Engineer: What surface of the target does this nanobody cover?

Analyst: It covers a patch of helices, a short strand and adjoining loops on an immunity protein 35 domain-containing protein from Leptospira weilii. All structures and binding outcomes here are computed, and none is measured.

Engineer: The target sequence is: MDLIAATEVAKQFIARQNTHDLALNGIPLEHGHVFSFNYNSAKYLSTNKFSDMLVGHGPCLIDKSTEEVIEYGSAFSVEHAVQDYCLKMGYIKTNPT

The starting nanobody is: DVQLVESGGGLVQPGGSLRLSCAASGDTFRIKVTGWYRQAPGKQRELVATITSDGETDYADSVKGRFTISRDNAKNTVYLQMNSLRPEDTAVYYCNANAQRSRLWFDPYWGQGTLVTVSS

Structure prediction before any mutation:
């Protein structure tokens, strides 16, 4: 899966969310086996006002091989989400004992 | 595409003033909001002030009453007037603009930054 395909997956994901006017914030970023993408309310992206910000969501990943979106909670950074997902999927190894 | 160029940084004594400029060029019609951010050494980048395309402004609490954001439409330039400067205002100041690419897609643009040092 390339960046063009990842962008279309991200656009479809935010369009499928119910009742919110969401928009992508920039292009997806590549992290080896996954992409990450950012989004918020279109209002926030046009005003930068804290009161317009959508909160409570975490990093979103796209698996390059399955083409699925994986949502993480707000407690995860993008880095931690990528590491956690790639370990769970066996794309990277845990350190041996 | 949008290009942002900051200027006006420098060394100033506490209590002094500076005016930063952010000149925008390219597809400036797409810009919905322009803002100033700052980053002190070892700290996270923080929002300082914003101005929307319709002229609405907002400020961080730490700069209210001291800093004023404004825009000159003829020059496509956003200004940050910084008065009563304090040593804690020392940072690299960045201009940012969010431009709408399509109904559900925005692009952020950043300048290279301008250093402001407030020191005796």
């Amino acid at each position: 899966m390339d960046l063009i395909a990842a962008t279309e997956v991200a656009k479809q994901f935010i369009a499928r969310q119910n009742t919110h006017d969401l928009a992508l914030n920039g292009i997806p970023l590549e992290h080896g086996h996954v992409f990450s993408f950012n989004y918020n309310s279109a209002k926030y992206l046009s005003t930068n006002k804290f009161s317009d910000m959508l909160v409570g969501h975490g990093p979103c990943l796209i698996d390059k091989s399955t083409e699925e979106v994986i949502e993480y909670g707000s407690a995860f950074s993008v880095e931690h989400a990528v590491q956690d997902y790639c370990l769970k999927m066996g794309y990277i190894k845990t350190n041996p004992t | 595409d949008v290009q942002l160029v900051e200027s006006g940084g420098g060394l100033v004594q506490p209590g002094g003033s500076l005016r930063l400029s952010c000149a925008a060029s390219g597809d400036t019609f797409r810009i919905k909001v322009t803002g100033w951010y700052r980053q002190a050494p070892g700290k996270q980048r923080e929002l300082v002030a914003t101005i929307t395309s319709d002229g609405e402004t907002d400020y961080a609490d730490s700069v209210k009453g001291r800093f004023t954001i404004s825009r000159d439409n003829a020059k496509n330039t956003v200004y940050l007037q910084m008065n009563s400067l304090r040593p804690e205002d020392t940072a690299v100041y960045y201009c940012n603009a969010n431009a709408q690419r399509s109904r559900l897609w925005f692009d952020p643009y950043w300048g290279q930054g301008t250093l402001v040092t407030v020191s005796s």

Numbering runs sequentially along each chain, with no antibody scheme. How do they meet?

Analyst: The binder's CDR3 pairs its backbone with target Leu24 and Gly26, while its Trp105 and Phe106 pack against the strand and flanking helices. CDR1 and CDR2 cover the target from Ser46 to Lys49.

Engineer: What does the first trial, valine 33 to leucine, do?

Analyst: The modelled interaction gets much weaker. Val33 in CDR1 rests against target Ser46, Thr47 and Asn48, whereas the leucine variant has no reliable placement. The longer side chain may not fit.

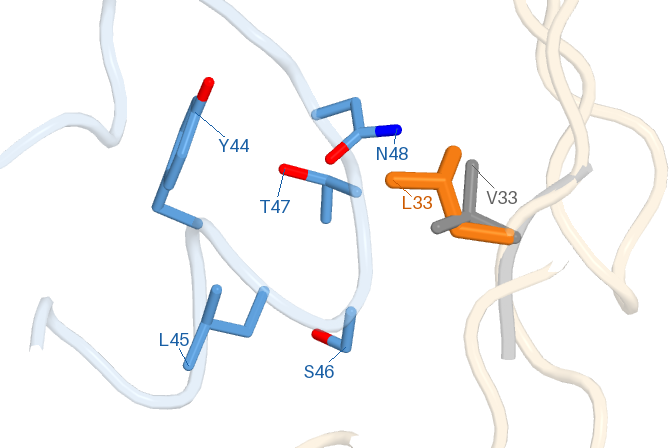
Valine 33 to leucine, overlaid on the earlier pose near target Ser46 to Asn48, with the old side chain gray, the new orange and target residues blue. The close-ups each come from a single predicted structure, whose polar contacts are dashed; the text goes by what most predictions agree on, which may be fewer bonds.

Engineer: And asparagine 96 to aspartate with tryptophan 105 to phenylalanine?

Analyst: That ranks far lower, with no dependable pose. Asn96 only grazed target Asn48, but Trp105 lay against Thr7, Lys11 and Leu24 and hydrogen-bonded to the Gly26 backbone. Phenylalanine cannot make that bond, though the new charge could also be responsible.

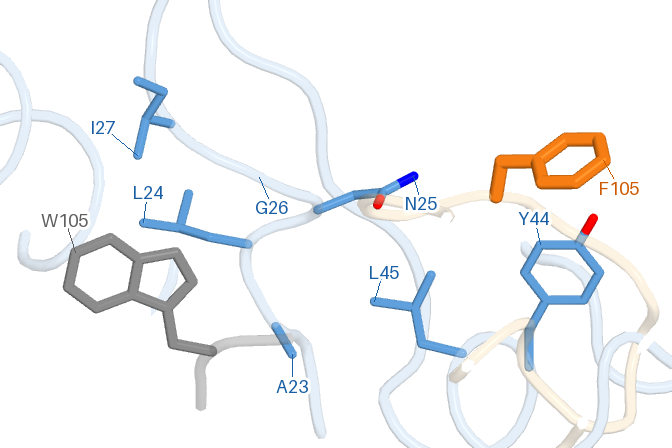
Tryptophan 105 to phenylalanine, overlaid near target Leu24 and Gly26.

Engineer: Arginine 101 to isoleucine with proline 108 to asparagine?

Analyst: By the model, it is much less likely to bind. Position 101 loses a faint touch on target Ile27. Asn108 gains a hydrogen bond to target Asn25, and CDR3 adds packing, but contacts with target Leu45, Thr47 and Lys49 are lost, which may outweigh those gains.

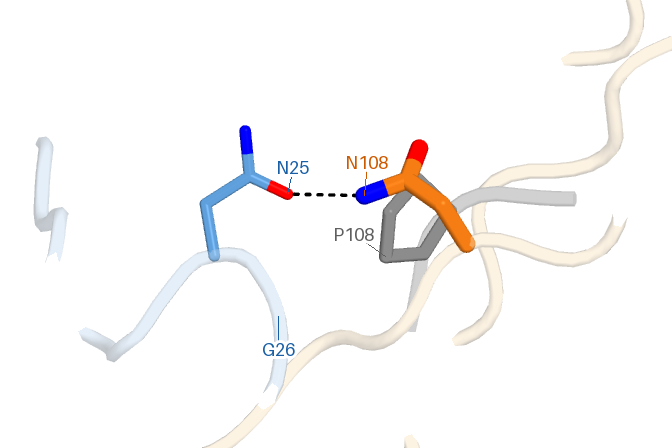
Proline 108 to asparagine beside target Asn25 and Gly26.

Engineer: What about threonine 50 to serine?

Analyst: It ranks far lower. Thr50 in CDR2 only brushes target Thr47 and Asn48, yet removing its methyl leaves the pose uncertain. Such slight contacts don't explain the drop.

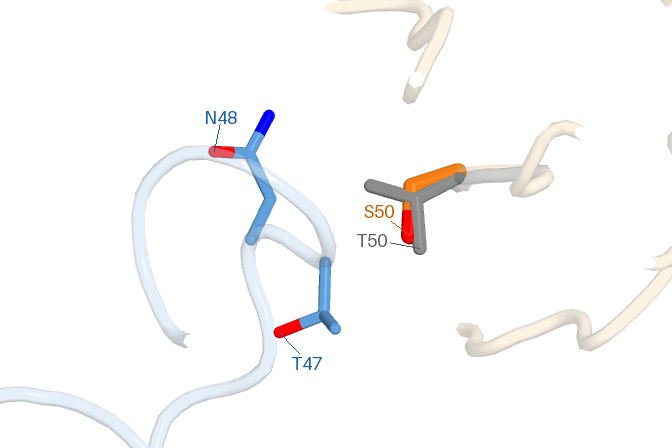
Threonine 50 to serine, overlaid near target Thr47 and Asn48.

Engineer: Valine 33 to isoleucine with threonine 50 to alanine?

Analyst: The modelled interaction weakens sharply, and no convincing complex forms. Both positions face target Thr47 and Asn48, so added bulk at one or a lost hydroxyl at the other could matter.

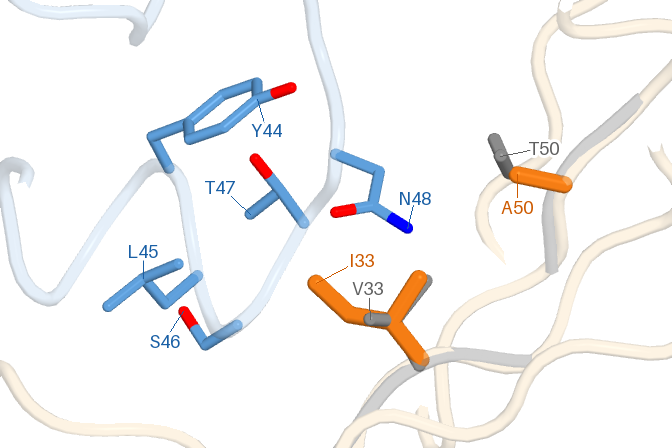
Valine 33 to isoleucine and threonine 50 to alanine, overlaid near target Ser46 to Asn48.

Engineer: Valine 33 to threonine with proline 108 to isoleucine?

Analyst: This ranks lower. Thr33, shaped like valine but polar, keeps the same contacts, and Ile108 settles against target Asn25. Binder Trp105 trades target Lys11 for Ile27. Neither swap is clearly the cause.

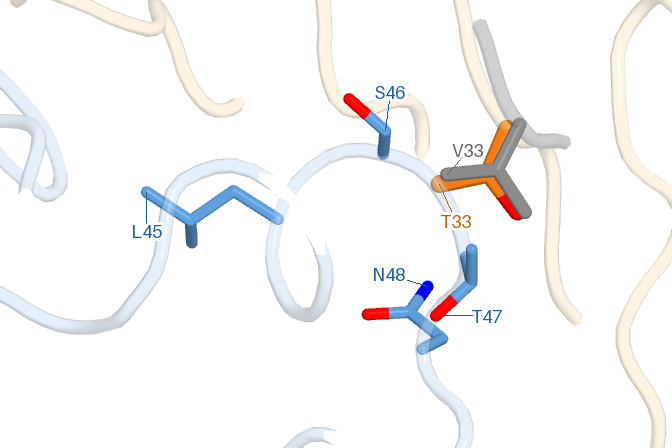
Valine 33 to threonine against target Ser46, Thr47 and Asn48.

Engineer: Asparagine 98 to arginine with arginine 103 to glutamate?

Analyst: The modelled interaction gets stronger, and this becomes the current lead. Arg98 in CDR3 keeps the hydrogen bonds to target Asn48 and the Leu45 backbone, and its long chain also lies against Leu45. Position 103 has no lasting contact either way, but its charge reversal may contribute.

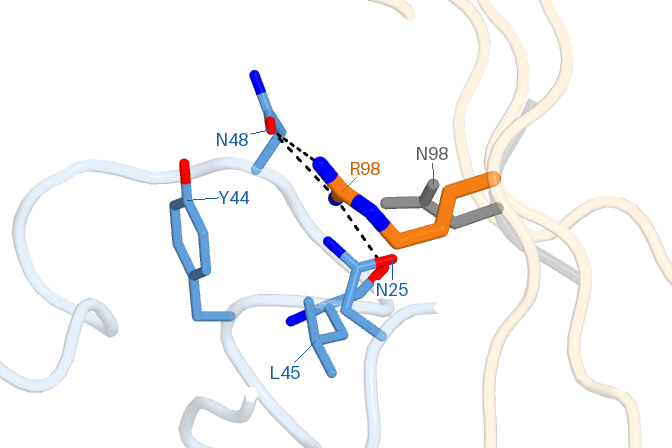
Asparagine 98 to arginine beside target Leu45 and Asn48.

Engineer: On that lead, glutamate 56 to glutamine with proline 108 to isoleucine?

Analyst: Binding becomes much less likely in the model. Ile108 extends its packing from target Asn25 to Gly26, but neutral Gln56 in CDR2 gives up the salt bridge to target Lys49, a plausible cost.

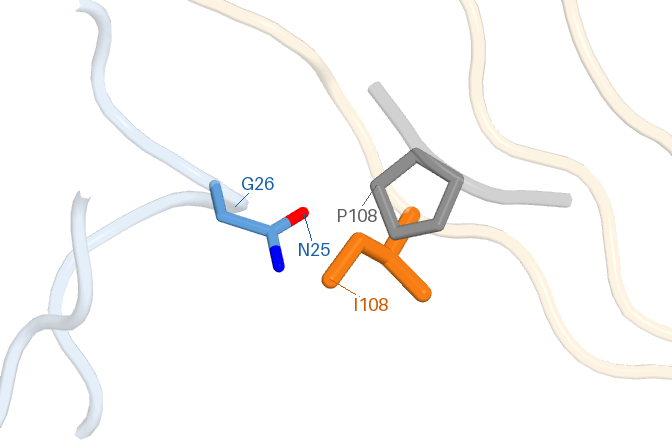
Proline 108 to isoleucine beside target Asn25 and Gly26.

Engineer: Valine 33 to alanine with arginine 98 back to asparagine?

Analyst: The pair ranks far below the current lead. Smaller Ala33 loses target Ser46, while Asn98 keeps arginine's contacts. New contacts elsewhere, including binder Leu47 against target Phe50, suggest the nanobody has shifted.

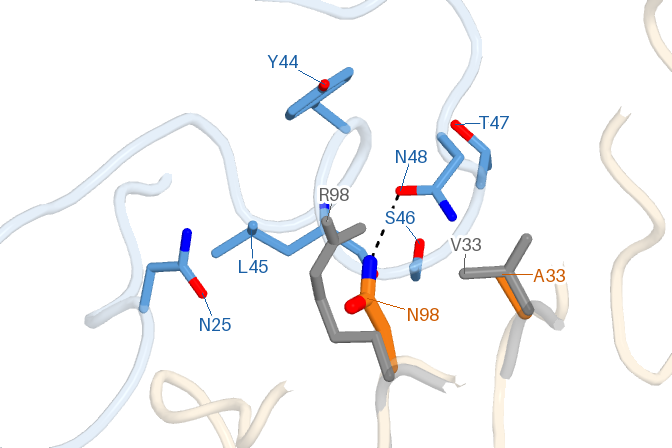
Valine 33 to alanine and arginine 98 to asparagine near target Leu45 to Asn48.

Engineer: Arginine 98 to phenylalanine with phenylalanine 106 to isoleucine?

Analyst: The modelled interaction is much weaker, without a trustworthy pose. Phe98 cannot make arginine's side-chain hydrogen bonds, and Ile106 removes the ring nestled among target Ala23, Ala42, Leu45 and Ser46.

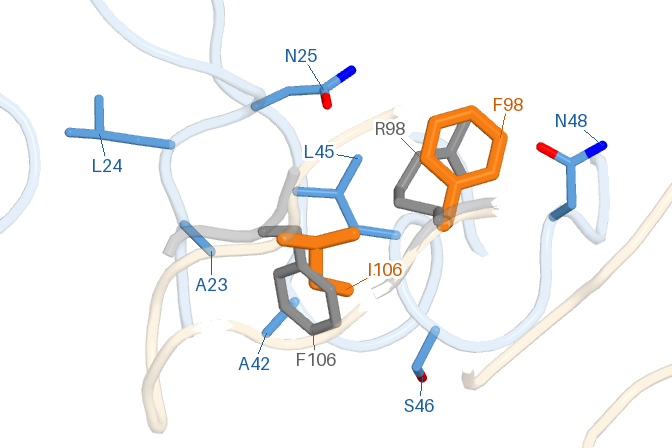
Arginine 98 to phenylalanine and phenylalanine 106 to isoleucine, overlaid near target Ala23, Leu45 and Asn48.

Engineer: Tryptophan 105 to leucine?

Analyst: It ranks higher and becomes the current lead. Leucine gives up target Thr7 and the Gly26 hydrogen bond, but fits against Lys11, Leu24, Gly26 and Ile27. Binder Leu104 leaves target Ala23 for Lys11 and Ile14. A compact hydrophobic side chain may let the loop seat better.

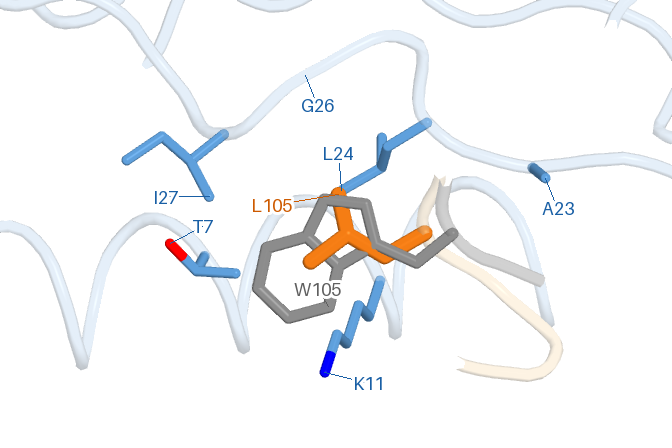
Tryptophan 105 to leucine among target Lys11, Leu24, Gly26 and Ile27.

Engineer: Serine 102 to leucine?

Analyst: The model finds it far less likely to bind. Either residue just skims target Lys11, but binder Leu104 and Leu105 lose their packing there, and Leu104 also loses Ile14. The extra bulk probably disturbs CDR3.

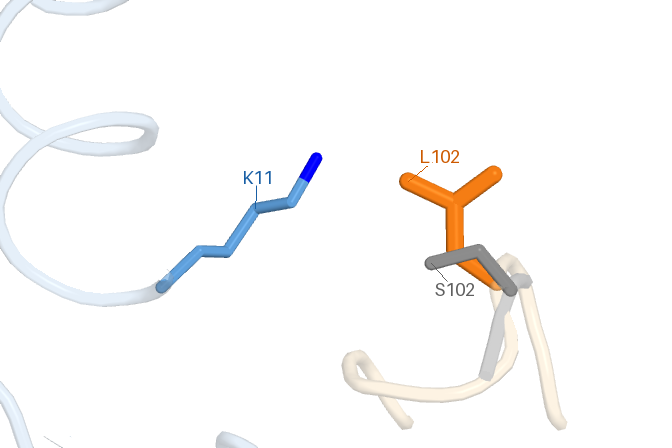
Serine 102 to leucine near target Lys11.

Engineer: Threonine 50 to valine with leucine 105 to glutamine?

Analyst: That ranks much lower, with no settled pose. Valine removes a hydroxyl beside target Asn48, and glutamine brings a polar amide to hydrophobic Leu24 and Ile27. Either could hurt.

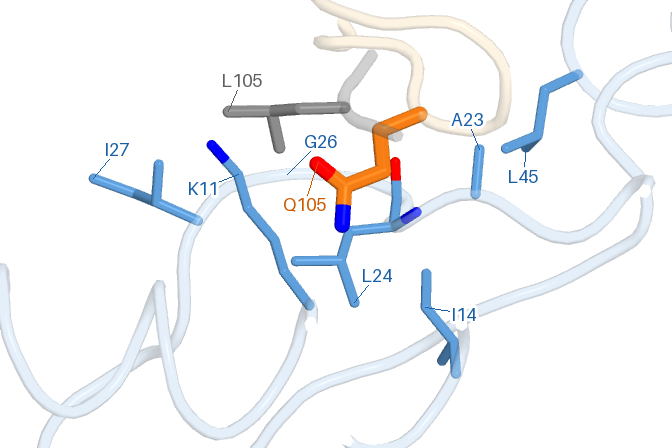
Leucine 105 to glutamine, overlaid near target Leu24 and Ile27.

Engineer: Threonine 50 to histidine with phenylalanine 106 to serine?

Analyst: The modelled interaction gets far weaker, and placement is unreliable. Histidine may crowd target Asn48, while serine would leave the ring's space by target Ala42 and Leu45 largely empty.

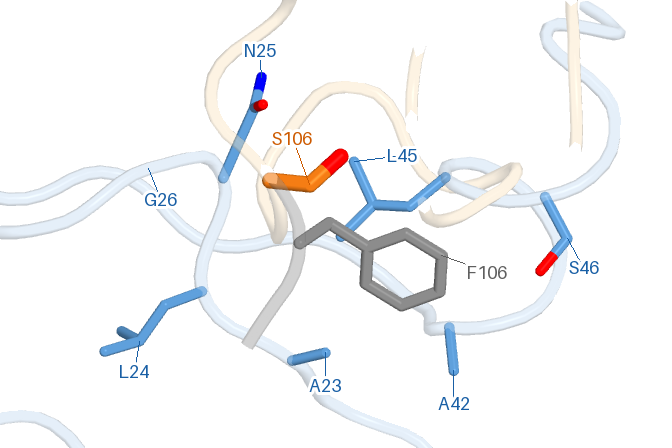
Phenylalanine 106 to serine, overlaid near target Ala23, Ala42 and Leu45.

Engineer: Leucine 105 to phenylalanine?

Analyst: It ranks lower. The ring keeps leucine's contacts and adds target Thr7, but binder Leu104 loses target Lys11. Extra reach here may come at a neighbour's expense.

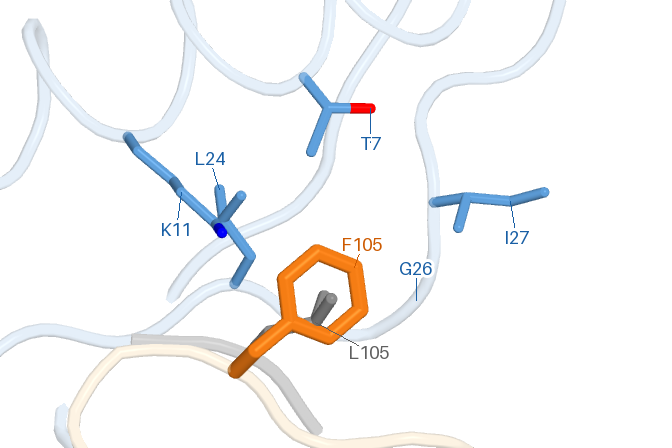
Leucine 105 to phenylalanine among target Thr7, Lys11, Leu24 and Ile27.

Engineer: Leucine 105 to threonine with proline 108 to glycine?

Analyst: By the model, binding is much less likely, and no clear pose emerges. Threonine offers target Leu24 and Ile27 less hydrophobic surface. Pro108 made little contact, but glycine may loosen the loop.

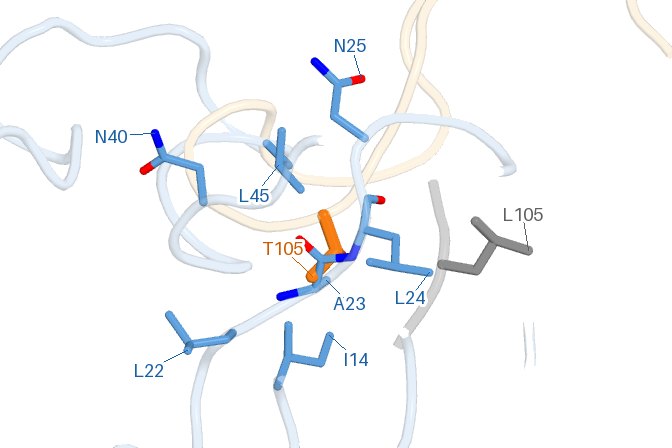
Leucine 105 to threonine, overlaid near target Ala23 and Leu24.

Engineer: Threonine 52 to arginine with leucine 104 to tryptophan?

Analyst: The modelled interaction strengthens, making this the current lead. Thr52 in CDR2 simply rested on target Thr47. Arg52 also hydrogen-bonds to its backbone and reaches Lys49, despite their like charges. Trp104 keeps the backbone bond to target Leu24 and covers Thr7, Lys11 and Leu24, while leaving Ile14. Binder Thr50 now hydrogen-bonds to target Asn48. The two swaps' contributions can't be separated.

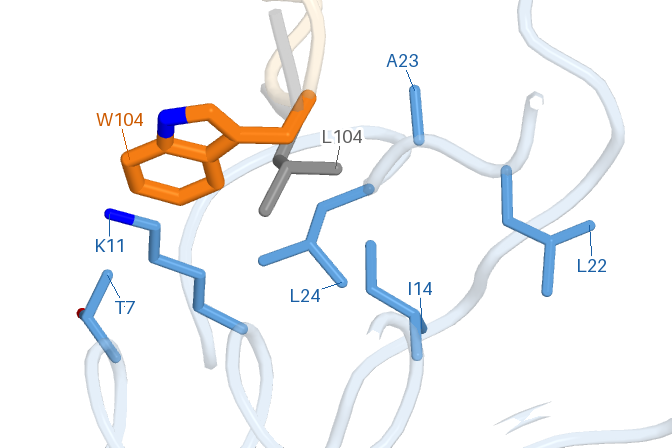
Leucine 104 to tryptophan against target Thr7, Lys11 and Leu24.

Engineer: Arginine 98 to isoleucine with leucine 105 to threonine?

Analyst: It ranks far lower and lacks a credible pose. Isoleucine has no polar group for target Leu45's backbone or Asn48, and threonine again shortens the side chain facing target Leu24 and Ile27.

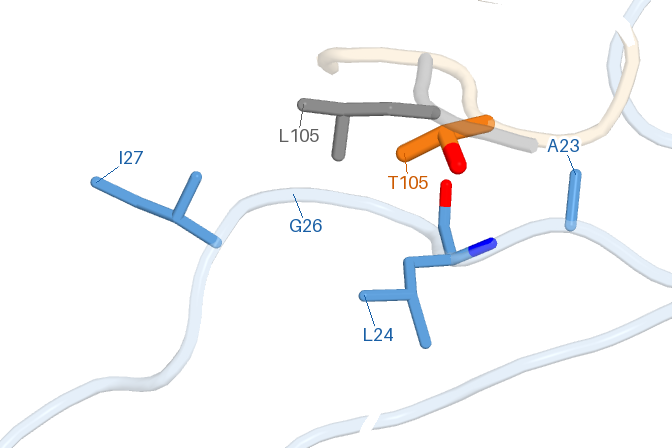
Leucine 105 to threonine, overlaid near target Leu24, Gly26 and Ile27.

Engineer: Arginine 98 to tyrosine with leucine 105 to methionine?

Analyst: The modelled interaction is much weaker, with the pose in doubt. Rigid tyrosine may miss arginine's bonds to target Leu45 and Asn48, and methionine, though hydrophobic, lacks leucine's branched shape.

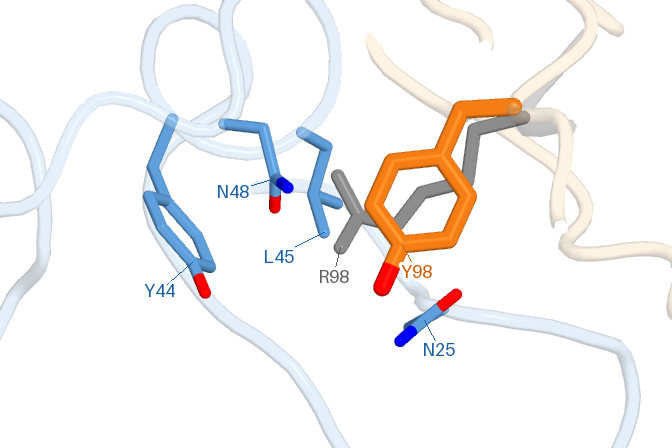
Arginine 98 to tyrosine, overlaid near target Leu45 and Asn48.

Engineer: Which design comes out best?

Analyst: The one carrying Arg52, Arg98, Glu103, Trp104 and Leu105. It ranks far above the start, with a confidently predicted interface.

Its sequence is: DVQLVESGGGLVQPGGSLRLSCAASGDTFRIKVTGWYRQAPGKQRELVATIRSDGETDYADSVKGRFTISRDNAKNTVYLQMNSLRPEDTAVYYCNARAQRSEWLFDPYWGQGTLVTVSS

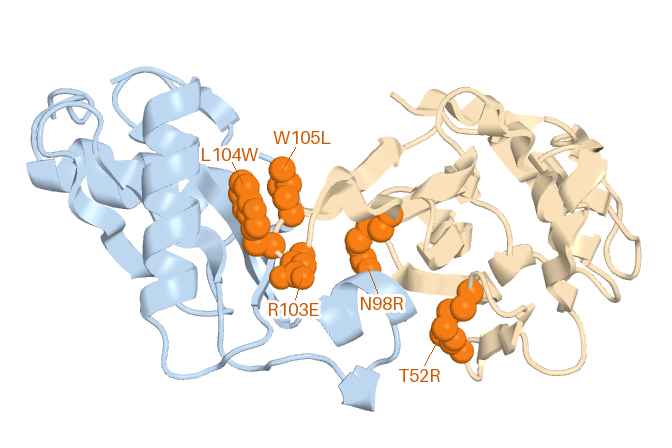
The final complex, with the target pale blue, the binder pale orange and changed side chains as orange spheres.

Engineer: So what does this target want from a binder?

Analyst: The predictions favor a hydrophobic CDR3 segment whose backbone pairs with target Leu24 and Gly26. Binder Trp104 covers target Thr7 and Lys11, compact Leu105 meets Leu24 and Ile27, and aromatic Phe106 sits among Ala23, Ala42 and Leu45.

On the polar side, they favor hydrogen-bonding side chains: binder Arg98 for target Leu45's backbone and Asn48, Tyr37 and Thr50 for Asn48, and Arg52 for Thr47's backbone. Acidic Glu56 pairs with target Lys49, and small, nonpolar Val33 fits against Ser46 and Asn48.

They disfavor leucine at binder positions 33 and 102, serine at 50, and rings at 105. Variants with polar residues at 105, hydrophobic or aromatic ones at 98, or replacements for Glu56, Phe106 or Pro108 also rank lower, though those swaps always come paired with another.